A proline at the start of a short helical turn is the landmark of our site on UPF0250 protein BPP0168, from Burkholderiales. Nearby, a longer helix presents a glutamine, a glutamate and a leucine. The binder is a nanobody.

Target: MHNIPPEESLIEYPSDFPIKVMGKQHPEFAQTLTEVVLQFDPAFDPASVEMRPSKGGNYMGLTFTVRATSREQLDSLYRALHGHPMVSIVL

Starting nanobody: EVQLVESGGGLVQPGGSLTLSCAASGFTVSSLPMAWYRQAPGKKRELVAYIFTSGKTHYMKSVKGRFTISRDNAKNSVYLQMNSLRAEDTAVYYCAAFDWGKPRNYWGQGTLVTVSS

All structures and outcomes here are computed, and none has been tested in the laboratory. Numbering runs sequentially along each chain, with no antibody scheme.

At the outset, that proline, target P46, lies against binder L47, Y50 and F98. The nanobody's CDR2 loop meets target Q31, E35 and L38, while CDR3 reaches target A47, V49 and M51. Each step modifies the reference, meaning the best design so far, and is judged against it.

## Step 1: F52Y

What does one added hydroxyl in CDR2 do?

Result: F52Y ranks worse. Tyrosine rests against target Q31 and E35 just as phenylalanine does, so the contacts leave the loss unexplained. The hydroxyl may be costly to bury. The starting design remains the reference.

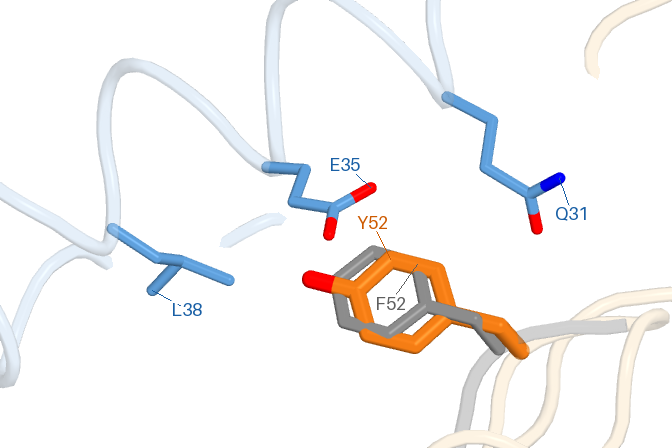
F52Y beside target Q31, E35 and L38, with the old side chain gray, the new one orange and target residues blue. These views use one predicted model apiece and draw its polar contacts as dashes; a bond that most other predictions lack is treated as absent in the text.

## Step 2: F52Y/N105W

What if that tyrosine comes with a tryptophan in CDR3?

Result: Predicted binding is about unchanged, and the reference stays. Binder W105 lies against target A47 and hydrogen-bonds to its backbone, where asparagine only grazed it. Meanwhile binder P33, Y52 and T53 lose hold of target Q31. Gains and losses may cancel.

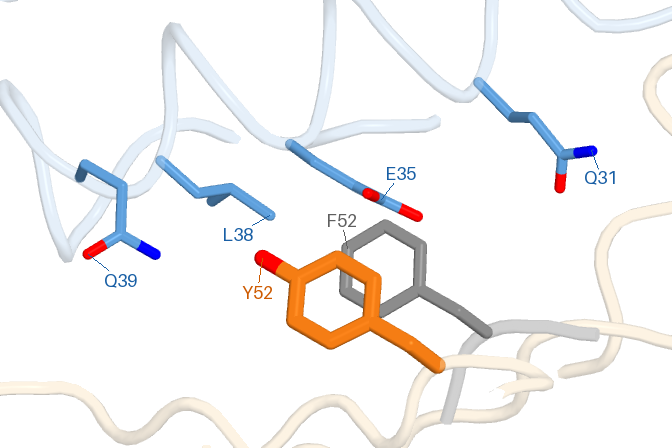
F52Y with target Q31, E35, L38 and Q39.

## Step 3: T53S/K56Y

How does CDR2 take losing a methyl group and trading a charge for a ring?

Result: The pair ranks far worse and is dropped. Binder T53 hydrogen-bonds to target Q31, and binder K56 forms a salt bridge with target E35. Tyrosine cannot supply that charge, but the variant has no reliable modelled placement, so the cause is uncertain.

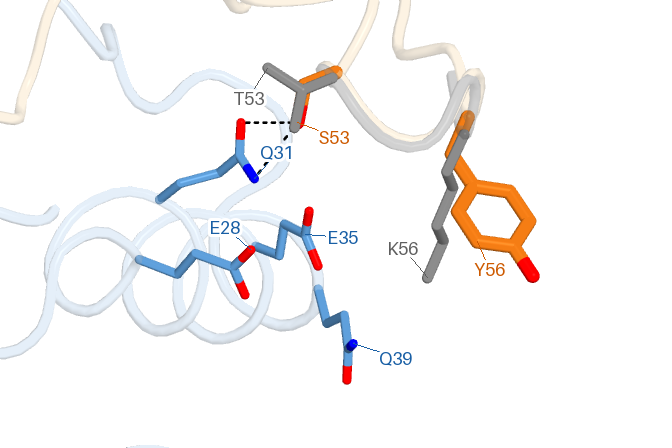
T53S/K56Y near target E28, Q31, E35 and Q39.

## Step 4: F98W/W100F

Suppose two aromatic residues in CDR3 trade places?

Result: The exchange is predicted to weaken binding and is set aside. Binder W98 adds a hydrogen bond to the backbone of target P46, while the smaller F100 no longer reaches target V49. An extra hydrogen bond does not guarantee a better design.

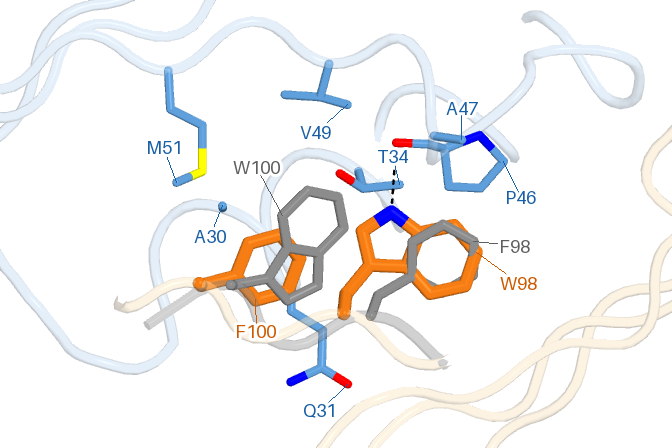
F98W/W100F among target Q31, P46, A47, V49 and M51.

## Step 5: F98I/N105S

What happens when two CDR3 side chains shrink?

Result: This pair is predicted to bind better and becomes the reference. Binder I98 keeps target A47 but gives up target P46, and binder S105 skims target A47 as asparagine did. Binder W100 gains a hydrogen bond to the backbone of target P46, while binder P103 leaves target M51. The loop may settle differently, though this step cannot credit either swap alone.

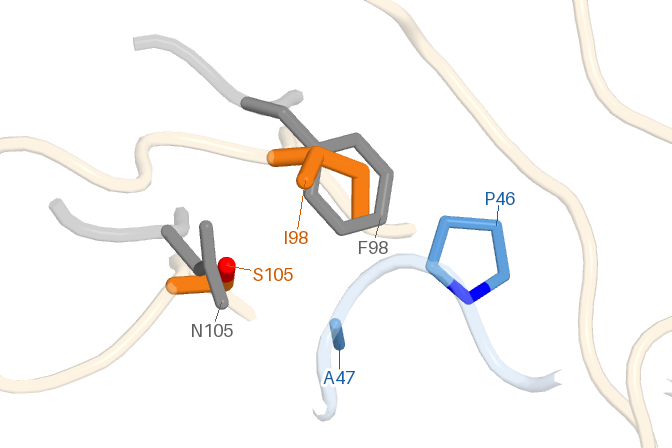
F98I/N105S beside target P46 and A47.

## Step 6: I98F

What if phenylalanine returns while binder S105 stays?

Result: I98F ranks far worse, so isoleucine stays, its value in this background now isolated. Both side chains touch target A47, but with the ring, binder W100 loses its hydrogen bond to target P46 and binder P103 returns to target M51. Perhaps the smaller side chain lets CDR3 sit more comfortably.

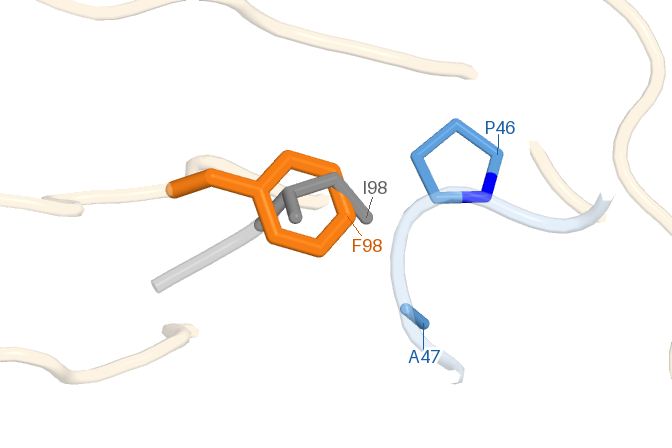
I98F next to target P46 and A47.

## Step 7: Y50I

How does isoleucine compare with tyrosine at the start of CDR2?

Result: Y50I is predicted to strengthen binding and joins the reference. Isoleucine still meets target P46, a good nonpolar partner, and binder F52 now reaches target L38. Removing the ring plausibly lets its neighbour settle against the helix.

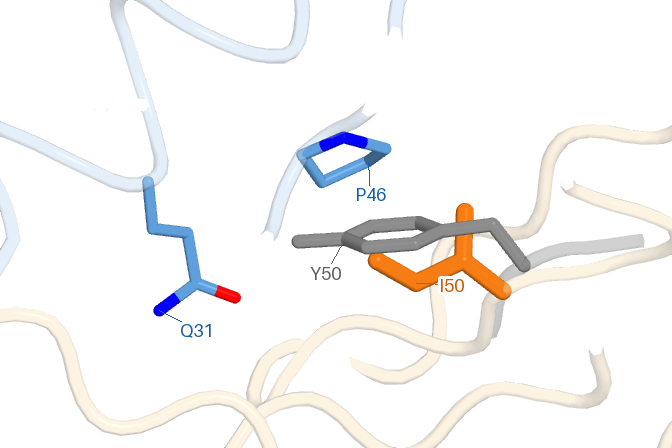
Y50I with target Q31 and P46.

## Step 8: W100Y/K102R

Do two conservative swaps in CDR3 matter?

Result: The design ranks about level, and neither swap is kept. Binder Y100 retains most of tryptophan's packing and hydrogen-bonds to target T34 instead of the backbone of target P46, possibly an even trade. Binder position 102 makes no lasting contact with either side chain.

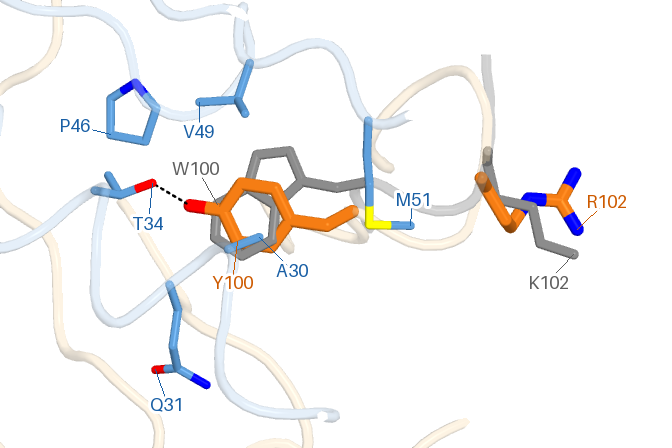
W100Y/K102R with target A30, Q31, T34, V49 and M51.

## Step 9: I50L/H58K

What comes of moving a branch and adding a charge in CDR2?

Result: This is expected to be a weaker binder, so the reference holds. Binder L50 still touches target P46. Binder H58, however, lies against target L38 and P42 and hydrogen-bonds to the latter's backbone, whereas lysine only brushes the helix. Binder F52 also loses target L38. Losing histidine is a plausible cause, but it is not isolated.

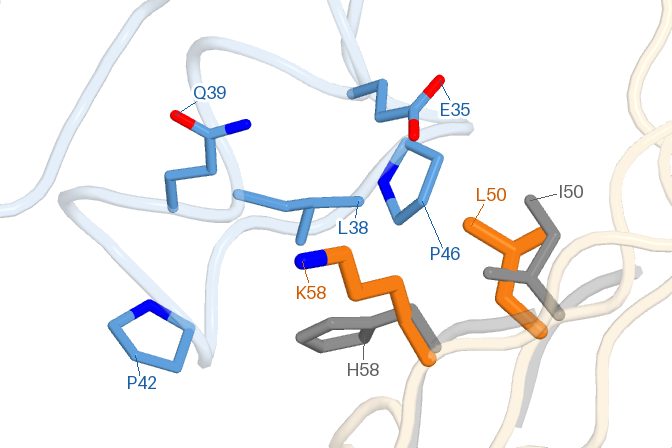
I50L/H58K near target E35, L38, P42 and P46.

## Step 10: K56R/W100S

What about arginine in CDR2, with a CDR3 tryptophan cut down to serine?

Result: The pair is predicted to boost binding and becomes the reference. Binder R56 keeps the salt bridge to target E35 and also packs against it. Serine surrenders tryptophan's broad contact with target A30, Q31, T34, V49 and M51, along with its hydrogen bond. Yet binder I98 gains target P46, and binder W107 gains target A47. Closer seating elsewhere may outweigh the loss, though the swaps share the credit.

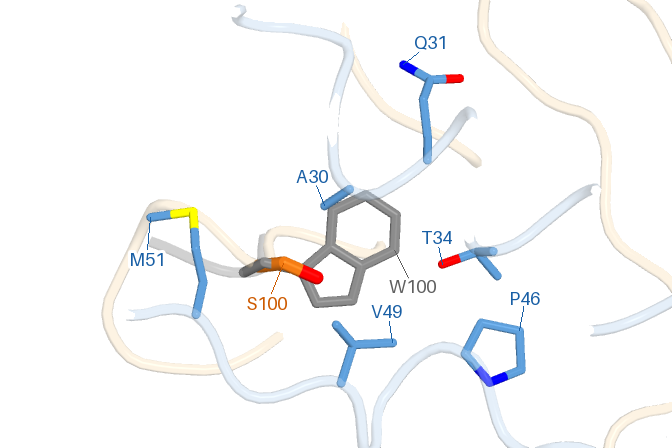
W100S facing target A30, Q31, T34, V49 and M51.

## Step 11: F52V/I98R

How do a smaller side chain in CDR2 and a charged one in CDR3 fare?

Result: They rank far worse and are discarded. The variant cannot be placed with confidence. Valine probably cannot span target Q31, E35 and L38 as binder F52 does, and arginine would bring a charge to nonpolar target P46 and A47.

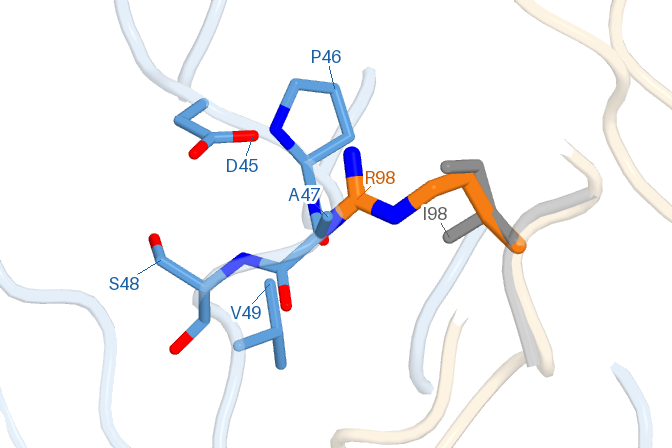
I98R laid onto the earlier design's pose, near target D45, P46 and A47.

## Step 12: S100P

What does a rigid proline do in CDR3?

Result: S100P leaves predicted binding much the same, and serine stays. Proline rests on target V49, which serine hardly reaches, and binder F52 picks up target T34. These added contacts bring no evident benefit.

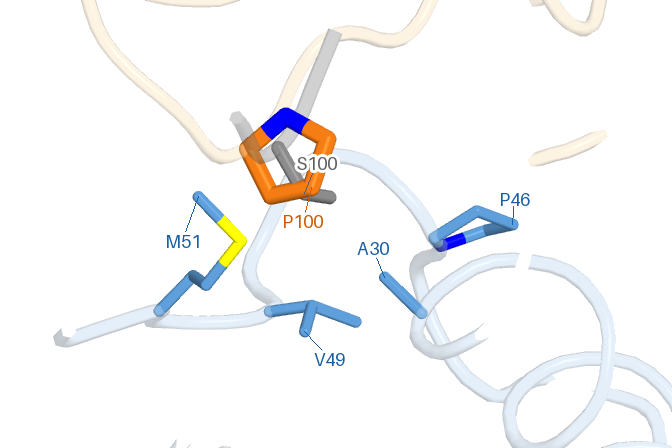
S100P beside target A30, P46, V49 and M51.

## Step 13: H58M/S100F

Suppose both CDR2 and CDR3 become more hydrophobic?

Result: The pair is predicted to diminish binding and is not kept. Binder F100 covers the patch that tryptophan once occupied. Binder M58 touches target L38 and Q39 but loses target P42, including the backbone hydrogen bond. As in step 9, losing that bond accompanies a decline, with a second swap clouding the cause.

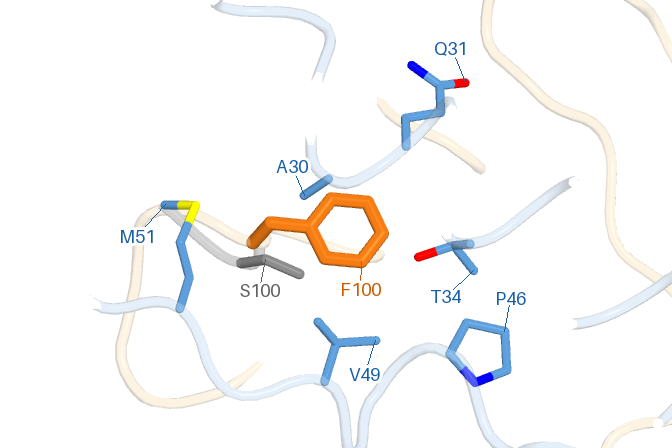
S100F among target A30, Q31, T34, V49 and M51.

## Step 14: T53R

What if a short polar residue in CDR2 becomes long and positive?

Result: T53R ranks far worse, and threonine stays. Arginine gains a salt bridge to target E28 and keeps the backbone hydrogen bond to target Q31, but threonine's side-chain bond to that glutamine disappears. A flexible salt bridge seems a poor substitute for that compact fit.

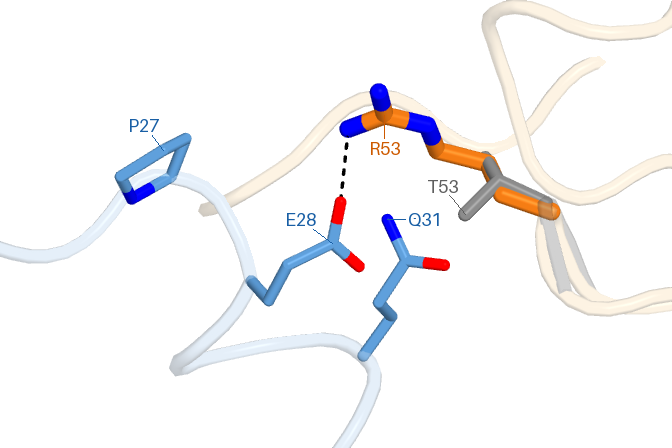
T53R with target P27, E28 and Q31.

## Step 15: F52S/T53F

What happens if the CDR2 ring moves one position along?

Result: This is expected to be a far weaker binder, with no dependable bound arrangement, and the reference stands. Serine would probably uncover target E35 and L38, while phenylalanine's side chain cannot hydrogen-bond to target Q31 as threonine's does.

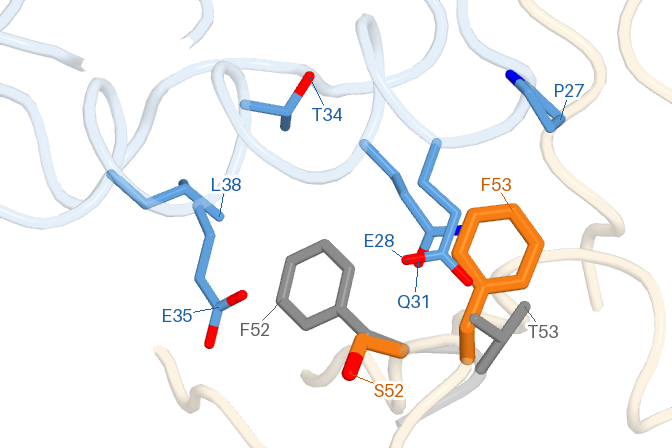
F52S/T53F laid onto the earlier design's pose, near target Q31, E35 and L38.

## Step 16: P33Y/F52Y

How does the design respond to a new tyrosine in both CDR1 and CDR2?

Result: It is predicted to bind far worse and is dropped. Binder P33 and F52 both lean on target Q31, so enlarging them may crowd it. The variant's placement is too uncertain to confirm this.

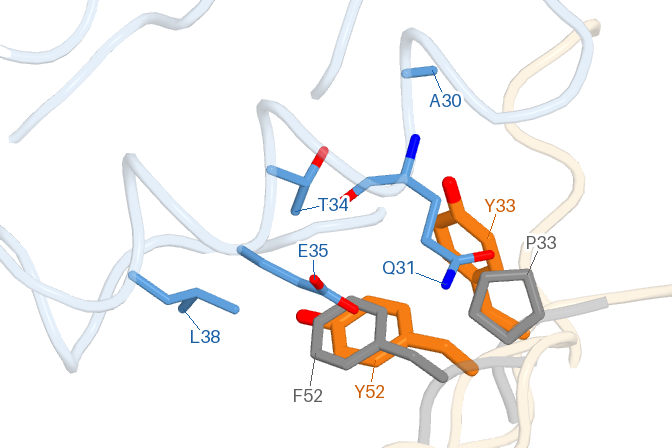
P33Y/F52Y around target Q31, T34, E35 and L38.

## Step 17: F52W/T53P

What about a larger ring followed by proline in CDR2?

Result: The pair ranks far worse, leaving the reference in place. Binder W52 keeps phenylalanine's partners, but binder P53 scarcely meets target Q31, and binder R56 loses its packing on target E35. Proline has neither a hydroxyl nor a backbone NH, so the missing hydrogen bonds to the glutamine are a likely contributor.

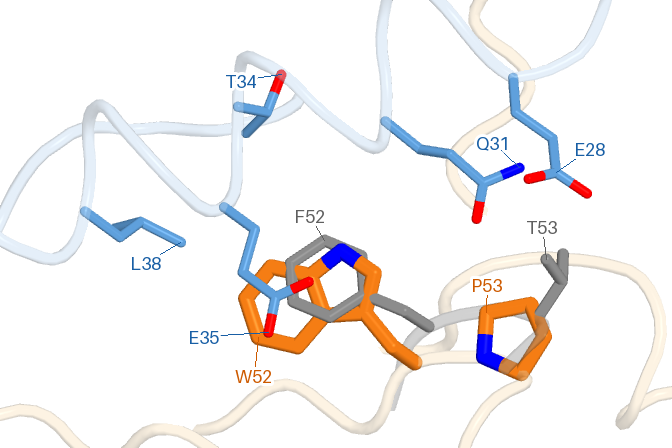
F52W/T53P beside target Q31, E35 and L38.

## Step 18: I98F/S100L

How does phenylalanine fare in CDR3 with leucine nearby?

Result: The pair is predicted to weaken binding and is not adopted. Binder F98 touches target P46 and A47 as isoleucine does, while binder L100 meets target P27 and Q31. The contacts do not explain the decline, although it agrees with step 6.

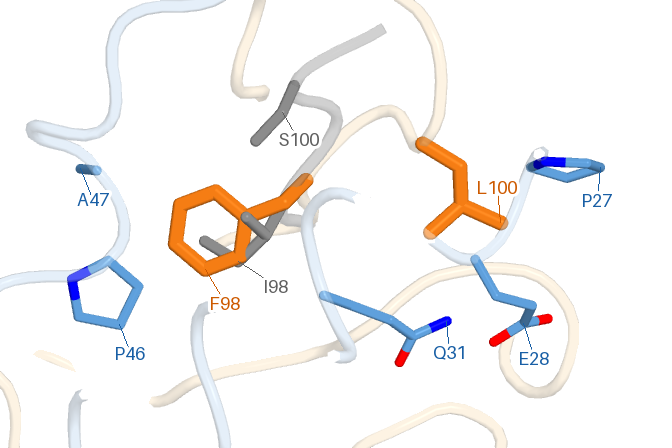
I98F/S100L near target P27, Q31, P46 and A47, with the old binder laid onto the new pose.

## What does this target want?

The best design is the reference from step 10, carrying Y50I/K56R/F98I/W100S/N105S. It ranks far better than the start, and its interface is predicted with confidence.

Final nanobody: EVQLVESGGGLVQPGGSLTLSCAASGFTVSSLPMAWYRQAPGKKRELVAIIFTSGRTHYMKSVKGRFTISRDNAKNSVYLQMNSLRAEDTAVYYCAAIDSGKPRSYWGQGTLVTVSS

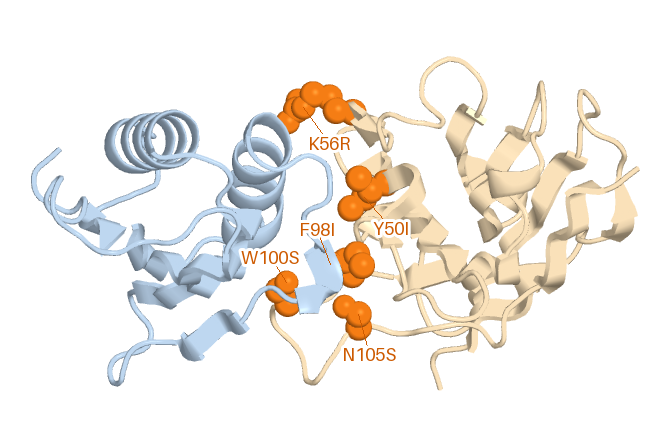
The final complex, with the target pale blue, the binder pale orange and side chains that differ from the start as orange spheres.

Around target P46 and A47, the predictions favor compact, branched hydrophobic side chains. Isoleucine outranks the original aromatic at binder positions 50 and 98, each in a single swap. The binder's framework completes this patch with L47 and W107, and with Y37, which hydrogen-bonds to target D45 and the backbone of target A47. These framework residues go untested.

Along the longer helix, the predictions favor binder F52 lying across target Q31, E35 and L38, with compact binder P33 and hydrogen-bonding T53 at the glutamine. They also favor a positive residue at binder position 56, facing target E35, and histidine at 58, reaching the backbone of target P42. The evidence for binder positions 33, 56 and 58 comes only from paired swaps.

Binder position 100 can be small. The changes to avoid, on these predictions, are putting a ring back at binder position 98, replacing binder F52, and giving up the hydrogen bonds of binder T53 or H58 for more bulk or a new charge.